A lysine, preceded by two arginines along a strand of the spinach (Spinacia oleracea) GOS9-like protein, lies at the centre of the site engaged by a 123-residue nanobody. The structures and binding effects described here, however plausible, are computed rather than measured.

Target sequence: MAQLAAQSQGVEKYGPYGCQTGQPWSMMLEPCESLCELIIKTGAVVDSITFVTTKCRRKFGGNGGNAEHKVTLQCGEHVTNISGAIGEWHKNVDVTKLKIHTNLCKDGYGPYGGGPYTKYLYDFSSEVPSNGRVVGFFGTLENSYVQSIGLYVKKEC

Starting nanobody: EVQLVESGGGVVQPGGSLRLSCAASGFGLNIDNMYWYRQAAGIERELIASISIGGSADYVDSVKGRFTISRDNSENTMYLQMNSLRAEDTGLYYCTALIEVTGTGAGEYEDYWGQGTLVTVSS

Predicted complex (target, then binder):
Amino acid sequence: MAQLAAQSQGVEKYGPYGCQTGQPWSMMLEPCESLCELIIKTGAVVDSITFVTTKCRRKFGGNGGNAEHKVTLQCGEHVTNISGAIGEWHKNVDVTKLKIHTNLCKDGYGPYGGGPYTKYLYDFSSEVPSNGRVVGFFGTLENSYVQSIGLYVKKEC
Amino acid sequence: EVQLVESGGGVVQPGGSLRLSCAASGFGLNIDNMYWYRQAAGIERELIASISIGGSADYVDSVKGRFTISRDNSENTMYLQMNSLRAEDTGLYYCTALIEVTGTGAGEYEDYWGQGTLVTVSS
Repeated sequence: MAQLAAQSQGVEKYGPYGCQTGQPWSMMLEPCESLCELIIKTGAVVDSITFVTTKCRRKFGGNGGNAEHKVTLQCGEHVTNISGAIGEWHKNVDVTKLKIHTNLCKDGYGPYGGGPYTKYLYDFSSEVPSNGRVVGFFGTLENSYVQSIGLYVKKEC
Repeated sequence: EVQLVESGGGVVQPGGSLRLSCAASGFGLNIDNMYWYRQAAGIERELIASISIGGSADYVDSVKGRFTISRDNSENTMYLQMNSLRAEDTGLYYCTALIEVTGTGAGEYEDYWGQGTLVTVSS
């Protein structure tokens, strides 16, 4: 009883943005674990996202993409929202553009990705309320591309 | 069973050189970026060098010009050539790499860490 309440208390999913036919993934920050850097590799779409924390690295996506973008977070900087675009590339629906918003860069880092051969479908924005804290990320992979992305958010009362 | 094994540590005098190796063992490994960290006594581990699968290297300022990272993808091995060693280079040197997680499907990687190899630069 107590352990279930601790795991699920106040944590909500924002998204995912994109299709959900691929393999699911998730990355939850543990207590006393902080996100230090995001490494986003792109070509026409978002190929992969690597989360660098105070404890470890975890990468979701393949080795494709000809551009690498590092979002290095400063002391006291944390992710507050994500935004971007969903599009079609080679008949697959993927995240084509990704923008990372923080408390120190509210307009966001990016957008990263996108190219002349993608078909635009729609924009997304997580719109996490001010009492919400991002505690993790999730999404799906298809053909080693980032098909969808979302946020785990814990709200403070 | 993925293992990273460092070797080549030892005791050297200031100004000396050492070459560290890190071999990844396991079947069918798909290894992305590889890294060297070091840890002095009482201090948190620090990243000192990284190398991408394509060979692009990056270094912290304190080792630039003295250390060279390289990798041999056919042997799943990374190296750190350390020249002009100083007393402050003393520490436990760790190899780490992003390696595809077996059984989770294509595209999920986690970092793996070696046990470390000790480098002592005696003044």

Residues are numbered sequentially along each chain, not by an antibody scheme. In the starting model, the binder's CDR3 runs alongside the target strand, with binder G107, Y109 and D111 forming backbone hydrogen bonds to target G61, K59 and R57, respectively. Side chains from CDR1, CDR3 and the framework surround target R57 and K59, while binder E108 and E110 form salt bridges with target R58. Each step makes one change to the working design, the best so far, and is judged against it.

The first step is L98→Q in CDR3, where the leucine rests against target R57 and K59. The binder bearing L98→Q is predicted to stick to the target far worse than the working design. No reliable bound arrangement emerges. Arginine and lysine have long hydrocarbon stems beneath their charged tips, and leucine probably suits those stems better than a polar amide does.

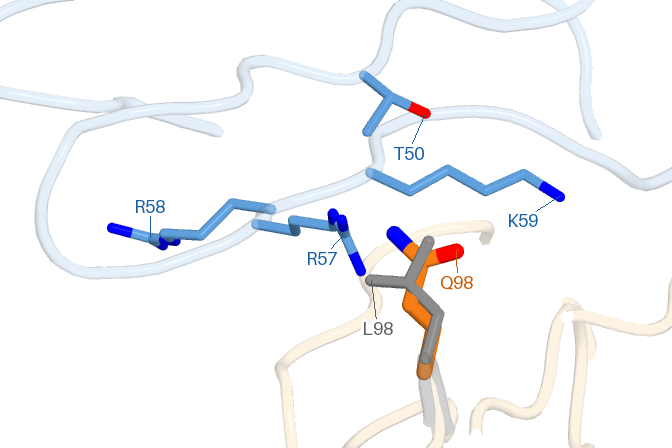
Binder change L98→Q, with the old side chain in gray, the new one in orange and target T50, R57, R58 and K59 in blue. The close-ups each come from a single predicted structure, whose polar contacts are dashed; the discussion ignores those that don't recur across predictions.

In CDR1, D32→Y replaces an aspartate that lies against target K59 and forms a salt bridge with it. Predicted binding deteriorates sharply after this change. The variant cannot be placed on the target with confidence, and this step alone does not separate the loss of charge from the added bulk of the ring.

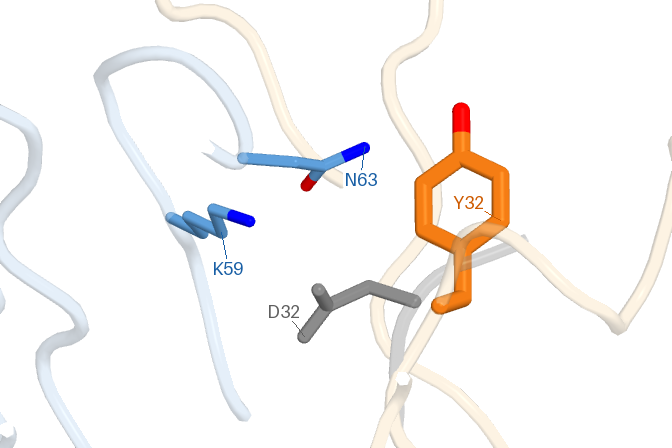
D32→Y, laid onto the earlier design's pose, with target K59 and N63.

The change Y109→R alters a CDR3 tyrosine that both pairs with the backbone of target K59 and packs against that residue. In the model, it seems to hurt binding severely. No dependable complex is obtained. A plausible cause is that arginine removes an aromatic face from the lysine and brings a like charge close to it.

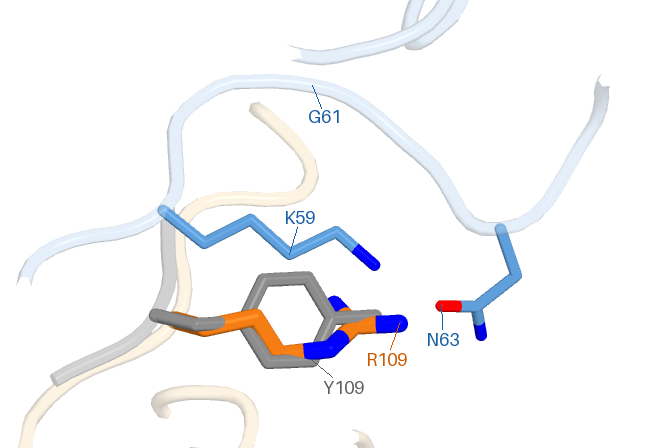
Y109→R beside target K59, G61 and N63.

At the same binder position, Y109→L exchanges the ring lying on target K59 for a branched aliphatic group. In this variant, modelled recognition of the target is much poorer. The binding geometry is uncertain, but the result suggests that hydrophobic character alone cannot stand in for the tyrosine.

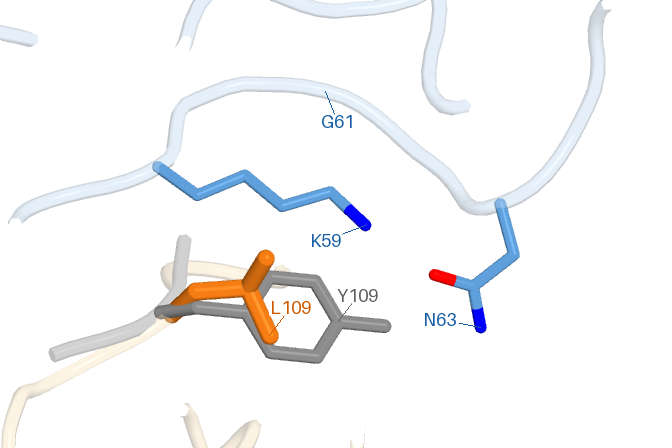
Y109→L, superposed on the earlier design's pose, with target K59, G61 and N63.

The next step, Y35→E, puts an acid in place of the CDR1 tyrosine that leans on target R57. On this prediction, the change would make binding weaker. Binder E35 does form a salt bridge with R57, and binder G105 gains a backbone hydrogen bond to target S144, but framework Y37 loses its hydrogen bond to R57. The new charge pair apparently does not repay the disruption of the tyrosine contacts around the arginine.

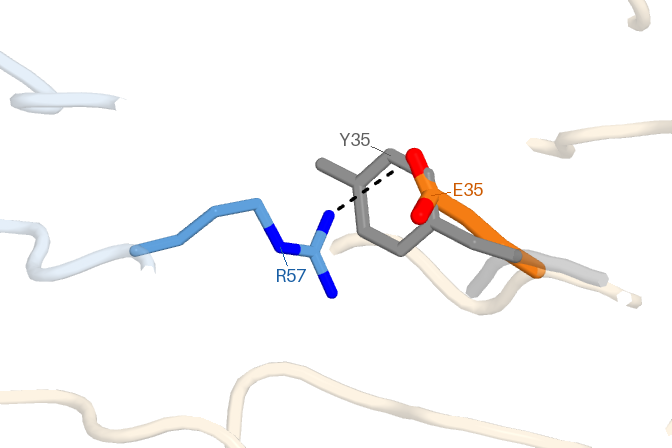
Y35→E next to target R57.

With Y109→E, a carboxylate replaces the binder ring that covers target K59. This binder is expected to hold the target far less well than the working design. The model settles on no clear pose, so there is no evidence of a salt bridge to the lysine. Opposite charge seems a poor substitute for the tyrosine's packing.

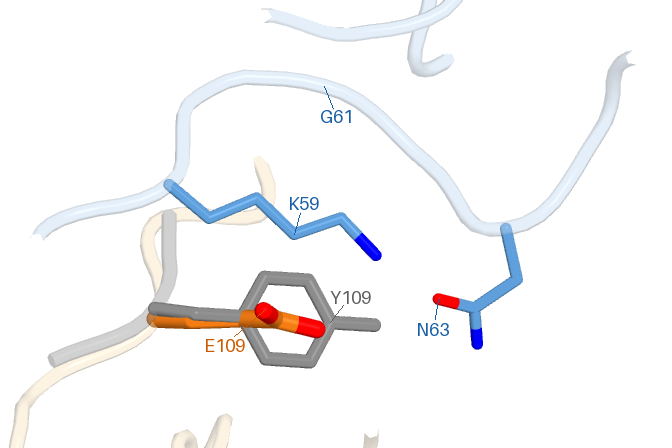
Y109→E, overlaid on the earlier design's pose, with target K59, G61 and N63.

The change Y109→H swaps the same tyrosine, in contact with target K59, for a smaller aromatic residue. Computed binding deteriorates greatly, and the position of the binder is again unresolved. Histidine may be too small or too polar to cover the lysine stem as tyrosine does.

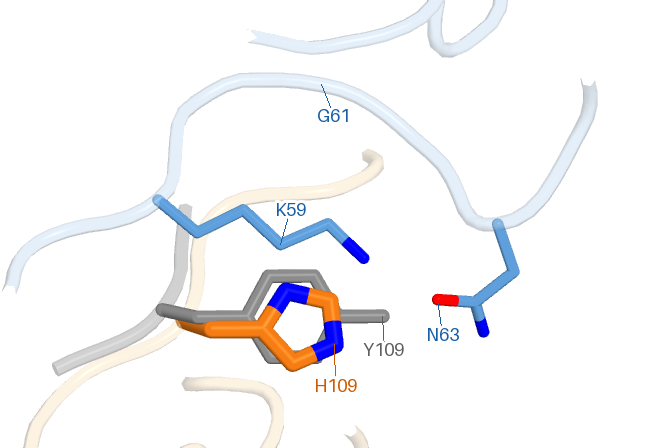
Y109→H near target K59, G61 and N63.

One residue earlier in CDR3, E108→I replaces a glutamate that forms a salt bridge with target R58 and touches target F60. In the prediction, this change seems to help binding, and it is carried into the working design. Binder I108 gives up the salt bridge but nestles against target Q23, W25 and F60. Covering this largely aromatic patch with a nonpolar side chain is probably worth more than a charge pair that must compete with water.

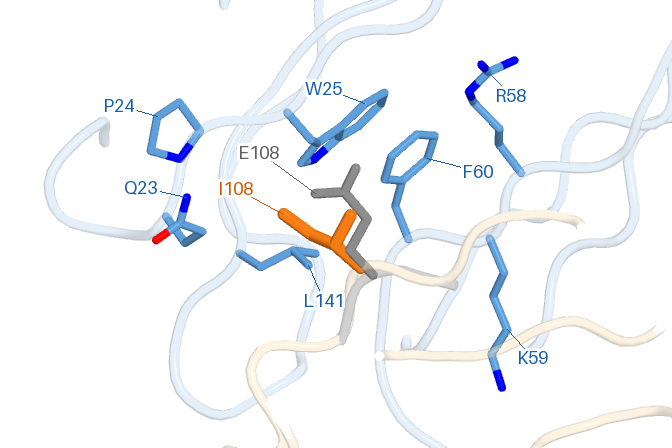
E108→I among target Q23, P24, W25, R58, K59, F60 and L141.

On this new background, D32→Q turns the binder aspartate paired with target K59 into a longer, neutral amide. Predicted recognition of the target is far poorer in this variant. Binder Q32 makes a hydrogen bond to K59 in place of the salt bridge and packing, and binder Y37 no longer rests on target R57. Either the missing charge or the extra length could be responsible.

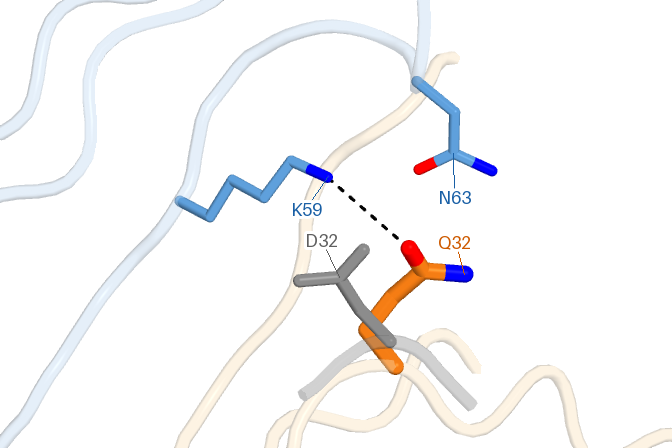
D32→Q with target K59 and N63.

The change Y35→F removes only the hydroxyl from the binder tyrosine that contacts target R57. As modelled, it would weaken binding. Binder F35 still lies against R57, so the contacts do not explain the loss, although the comparison implies that the hydroxyl contributes.

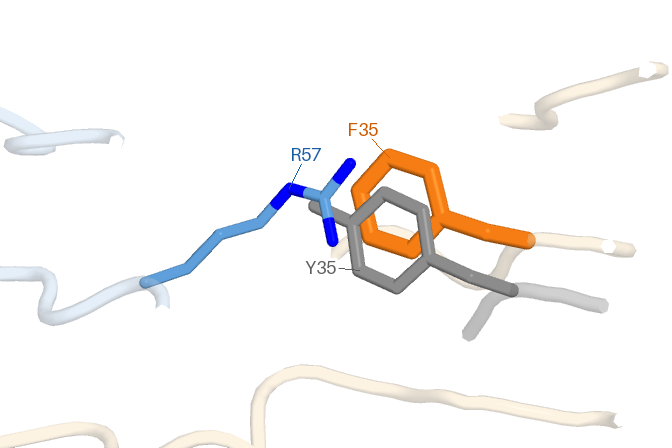
Y35→F beside target R57.

In D32→S, a small neutral side chain replaces the binder's salt-bridge partner for target K59. The resulting binder is predicted to stick about as well as the working design, which keeps D32. Serine makes no persistent contact with the target, and binder Y37 again loses its packing on target R57. Neither that packing nor the salt bridge therefore appears essential. The penalties for tyrosine and glutamine at this position more likely reflect their size.

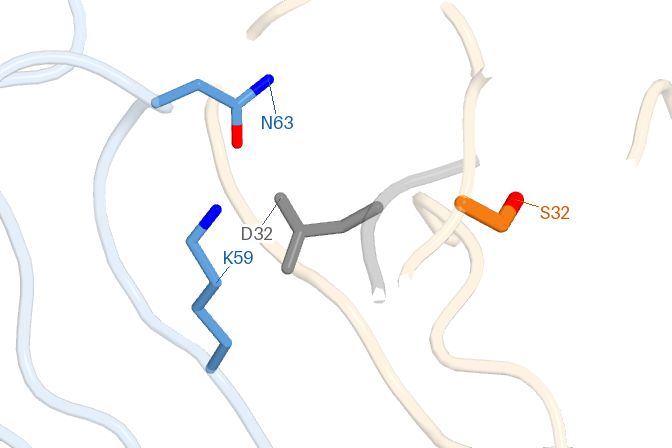
D32→S near target K59 and N63.

The step I108→N substitutes a polar residue of similar size for the isoleucine that touches target Q23, W25 and F60. Modelled binding deteriorates after this change. Binder N108 retains only the contact with F60, although binder E110 now packs against target R58. The result supports the inference that the aromatic patch favors a nonpolar partner.

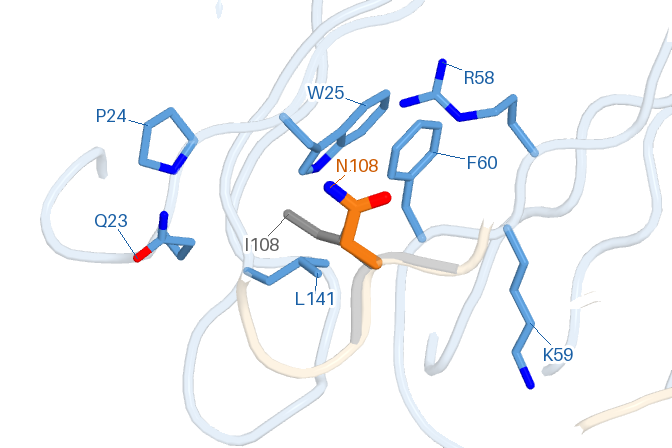
I108→N with target residues including Q23, W25, R58 and F60.

The change Y109→A cuts the binder side chain resting on target K59 back to a methyl group. It seems to hurt predicted binding badly, leaving no trustworthy model of the complex. Alanine could in principle make the same backbone hydrogen bond, so the tyrosine side chain probably helps to hold this stretch of CDR3 in place.

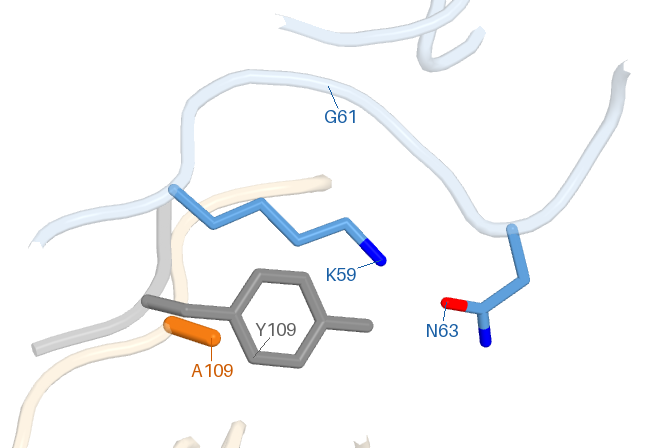
Y109→A alongside target K59, G61 and N63.

Further along CDR3, D111→V replaces an aspartate that contacts target C56 and R57, pairs backbone to backbone with R57 and makes a further hydrogen bond to that residue's main chain. In the D111→V variant, computed recognition is much poorer. No well-defined pose is found. Valine has no side-chain group able to form hydrogen bonds, which may loosen this end of the pairing.

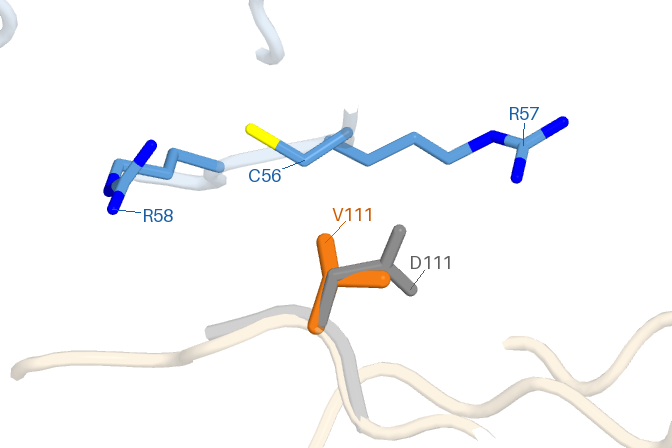
D111→V, laid onto the earlier design's pose, with target C56, R57 and R58.

Back in CDR1, Y35→M trades the ring against target R57 for a flexible thioether. On this prediction, binding would be weaker. Binder M35 still touches R57, which gains a hydrogen bond from binder T96 and a salt bridge from binder D111. However, packing is lost between binder Y37 and R57, and between binder L98 and target K59. Taken with the glutamate and phenylalanine results, this suggests that the position benefits from ring and hydroxyl together.

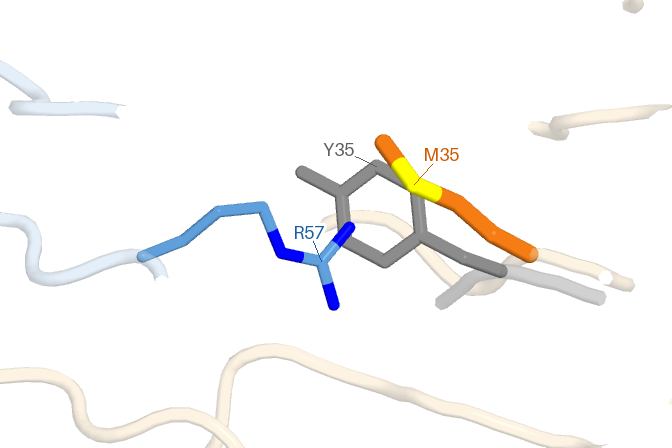
Y35→M with target R57.

The change D111→L places leucine where the binder aspartate meets target C56 and hydrogen-bonds to the backbone of target R57. The binder bearing it is predicted to attach far worse than the working design, and its placement is uncertain. Leucine branches at the same carbon as aspartate yet fares like valine, which points to the missing carboxylate as the likely common cause.

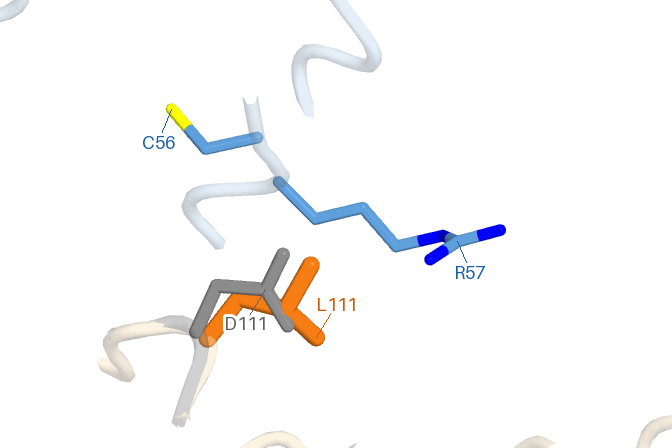
D111→L, superposed on the earlier design's pose, with target C56 and R57.

With I108→Y, an aromatic ring replaces the binder isoleucine seated on target Q23, W25 and F60. Predicted binding deteriorates steeply. Binder Y108 contacts target W25, F60 and L141 and hydrogen-bonds to the backbone of target P24, while binder Y109 gains a hydrogen bond to target N63. These contacts do not account for so large a loss. One possibility is that the larger ring fits only at the cost of strain in the loop.

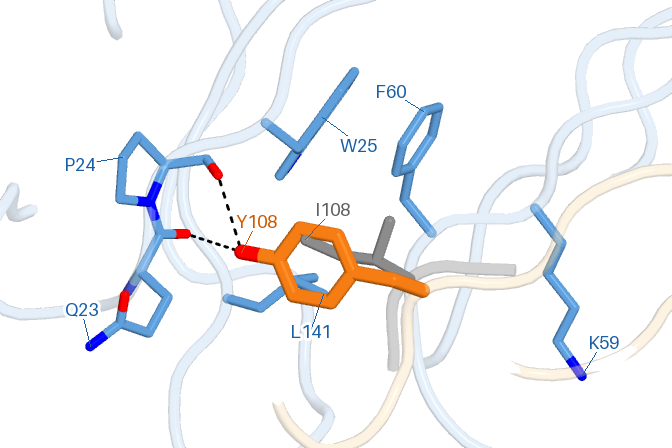
I108→Y among target Q23, P24, W25, K59, F60 and L141.

The change E110→K reverses the charge of a CDR3 residue that, in the working design, only grazes target R57. In the model it seems to help binding, and it is retained. Binder K110 lies along target R58, and neighbouring binder D111 gains a salt bridge to that arginine. A lysine would ordinarily be disfavored beside so basic a strand, but its stem may supply packing while the removal of the glutamate leaves R58 free to pair with D111.

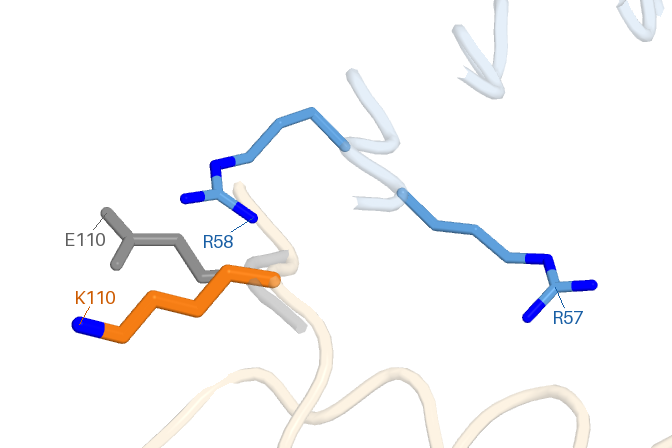
E110→K beside target R57 and R58.

The best design overall carries E108→I and E110→K. It is predicted to bind far better than the starting nanobody, and its interface is modelled with confidence.

Final nanobody: EVQLVESGGGVVQPGGSLRLSCAASGFGLNIDNMYWYRQAAGIERELIASISIGGSADYVDSVKGRFTISRDNSENTMYLQMNSLRAEDTGLYYCTALIEVTGTGAGIYKDYWGQGTLVTVSS

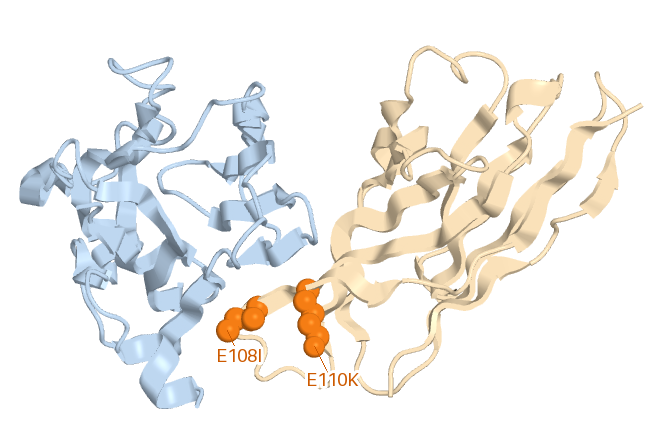
The whole final complex, with the target in pale blue, the binder in pale orange and the side chains that differ from the start as orange spheres.

The predictions favor a binder whose CDR3 pairs with the target strand through the backbones of positions 107, 109 and 111, and whose side chains cover the stems of the target's basic residues. Target K59 is best served by binder Y109, for which no tested replacement comes close, and by the nonpolar L98. Target R57 is enclosed by binder L98, Y37 and Y35, with tyrosine preferred at 35, and its backbone is held by D111, where aspartate far outperforms the aliphatic residues tried. Binder position 108 favors a medium-sized nonpolar side chain against target W25 and F60, position 110 favors lysine over glutamate beside target R58, and position 32 accepts a small residue such as aspartate or serine.

The predictions argue against larger side chains at binder position 32, a polar amide at 98, and polar or bulky aromatic residues at 108. They also argue against adding acids simply because the site is positively charged: glutamate is less favorable than the final residue at each of positions 35, 108, 109 and 110.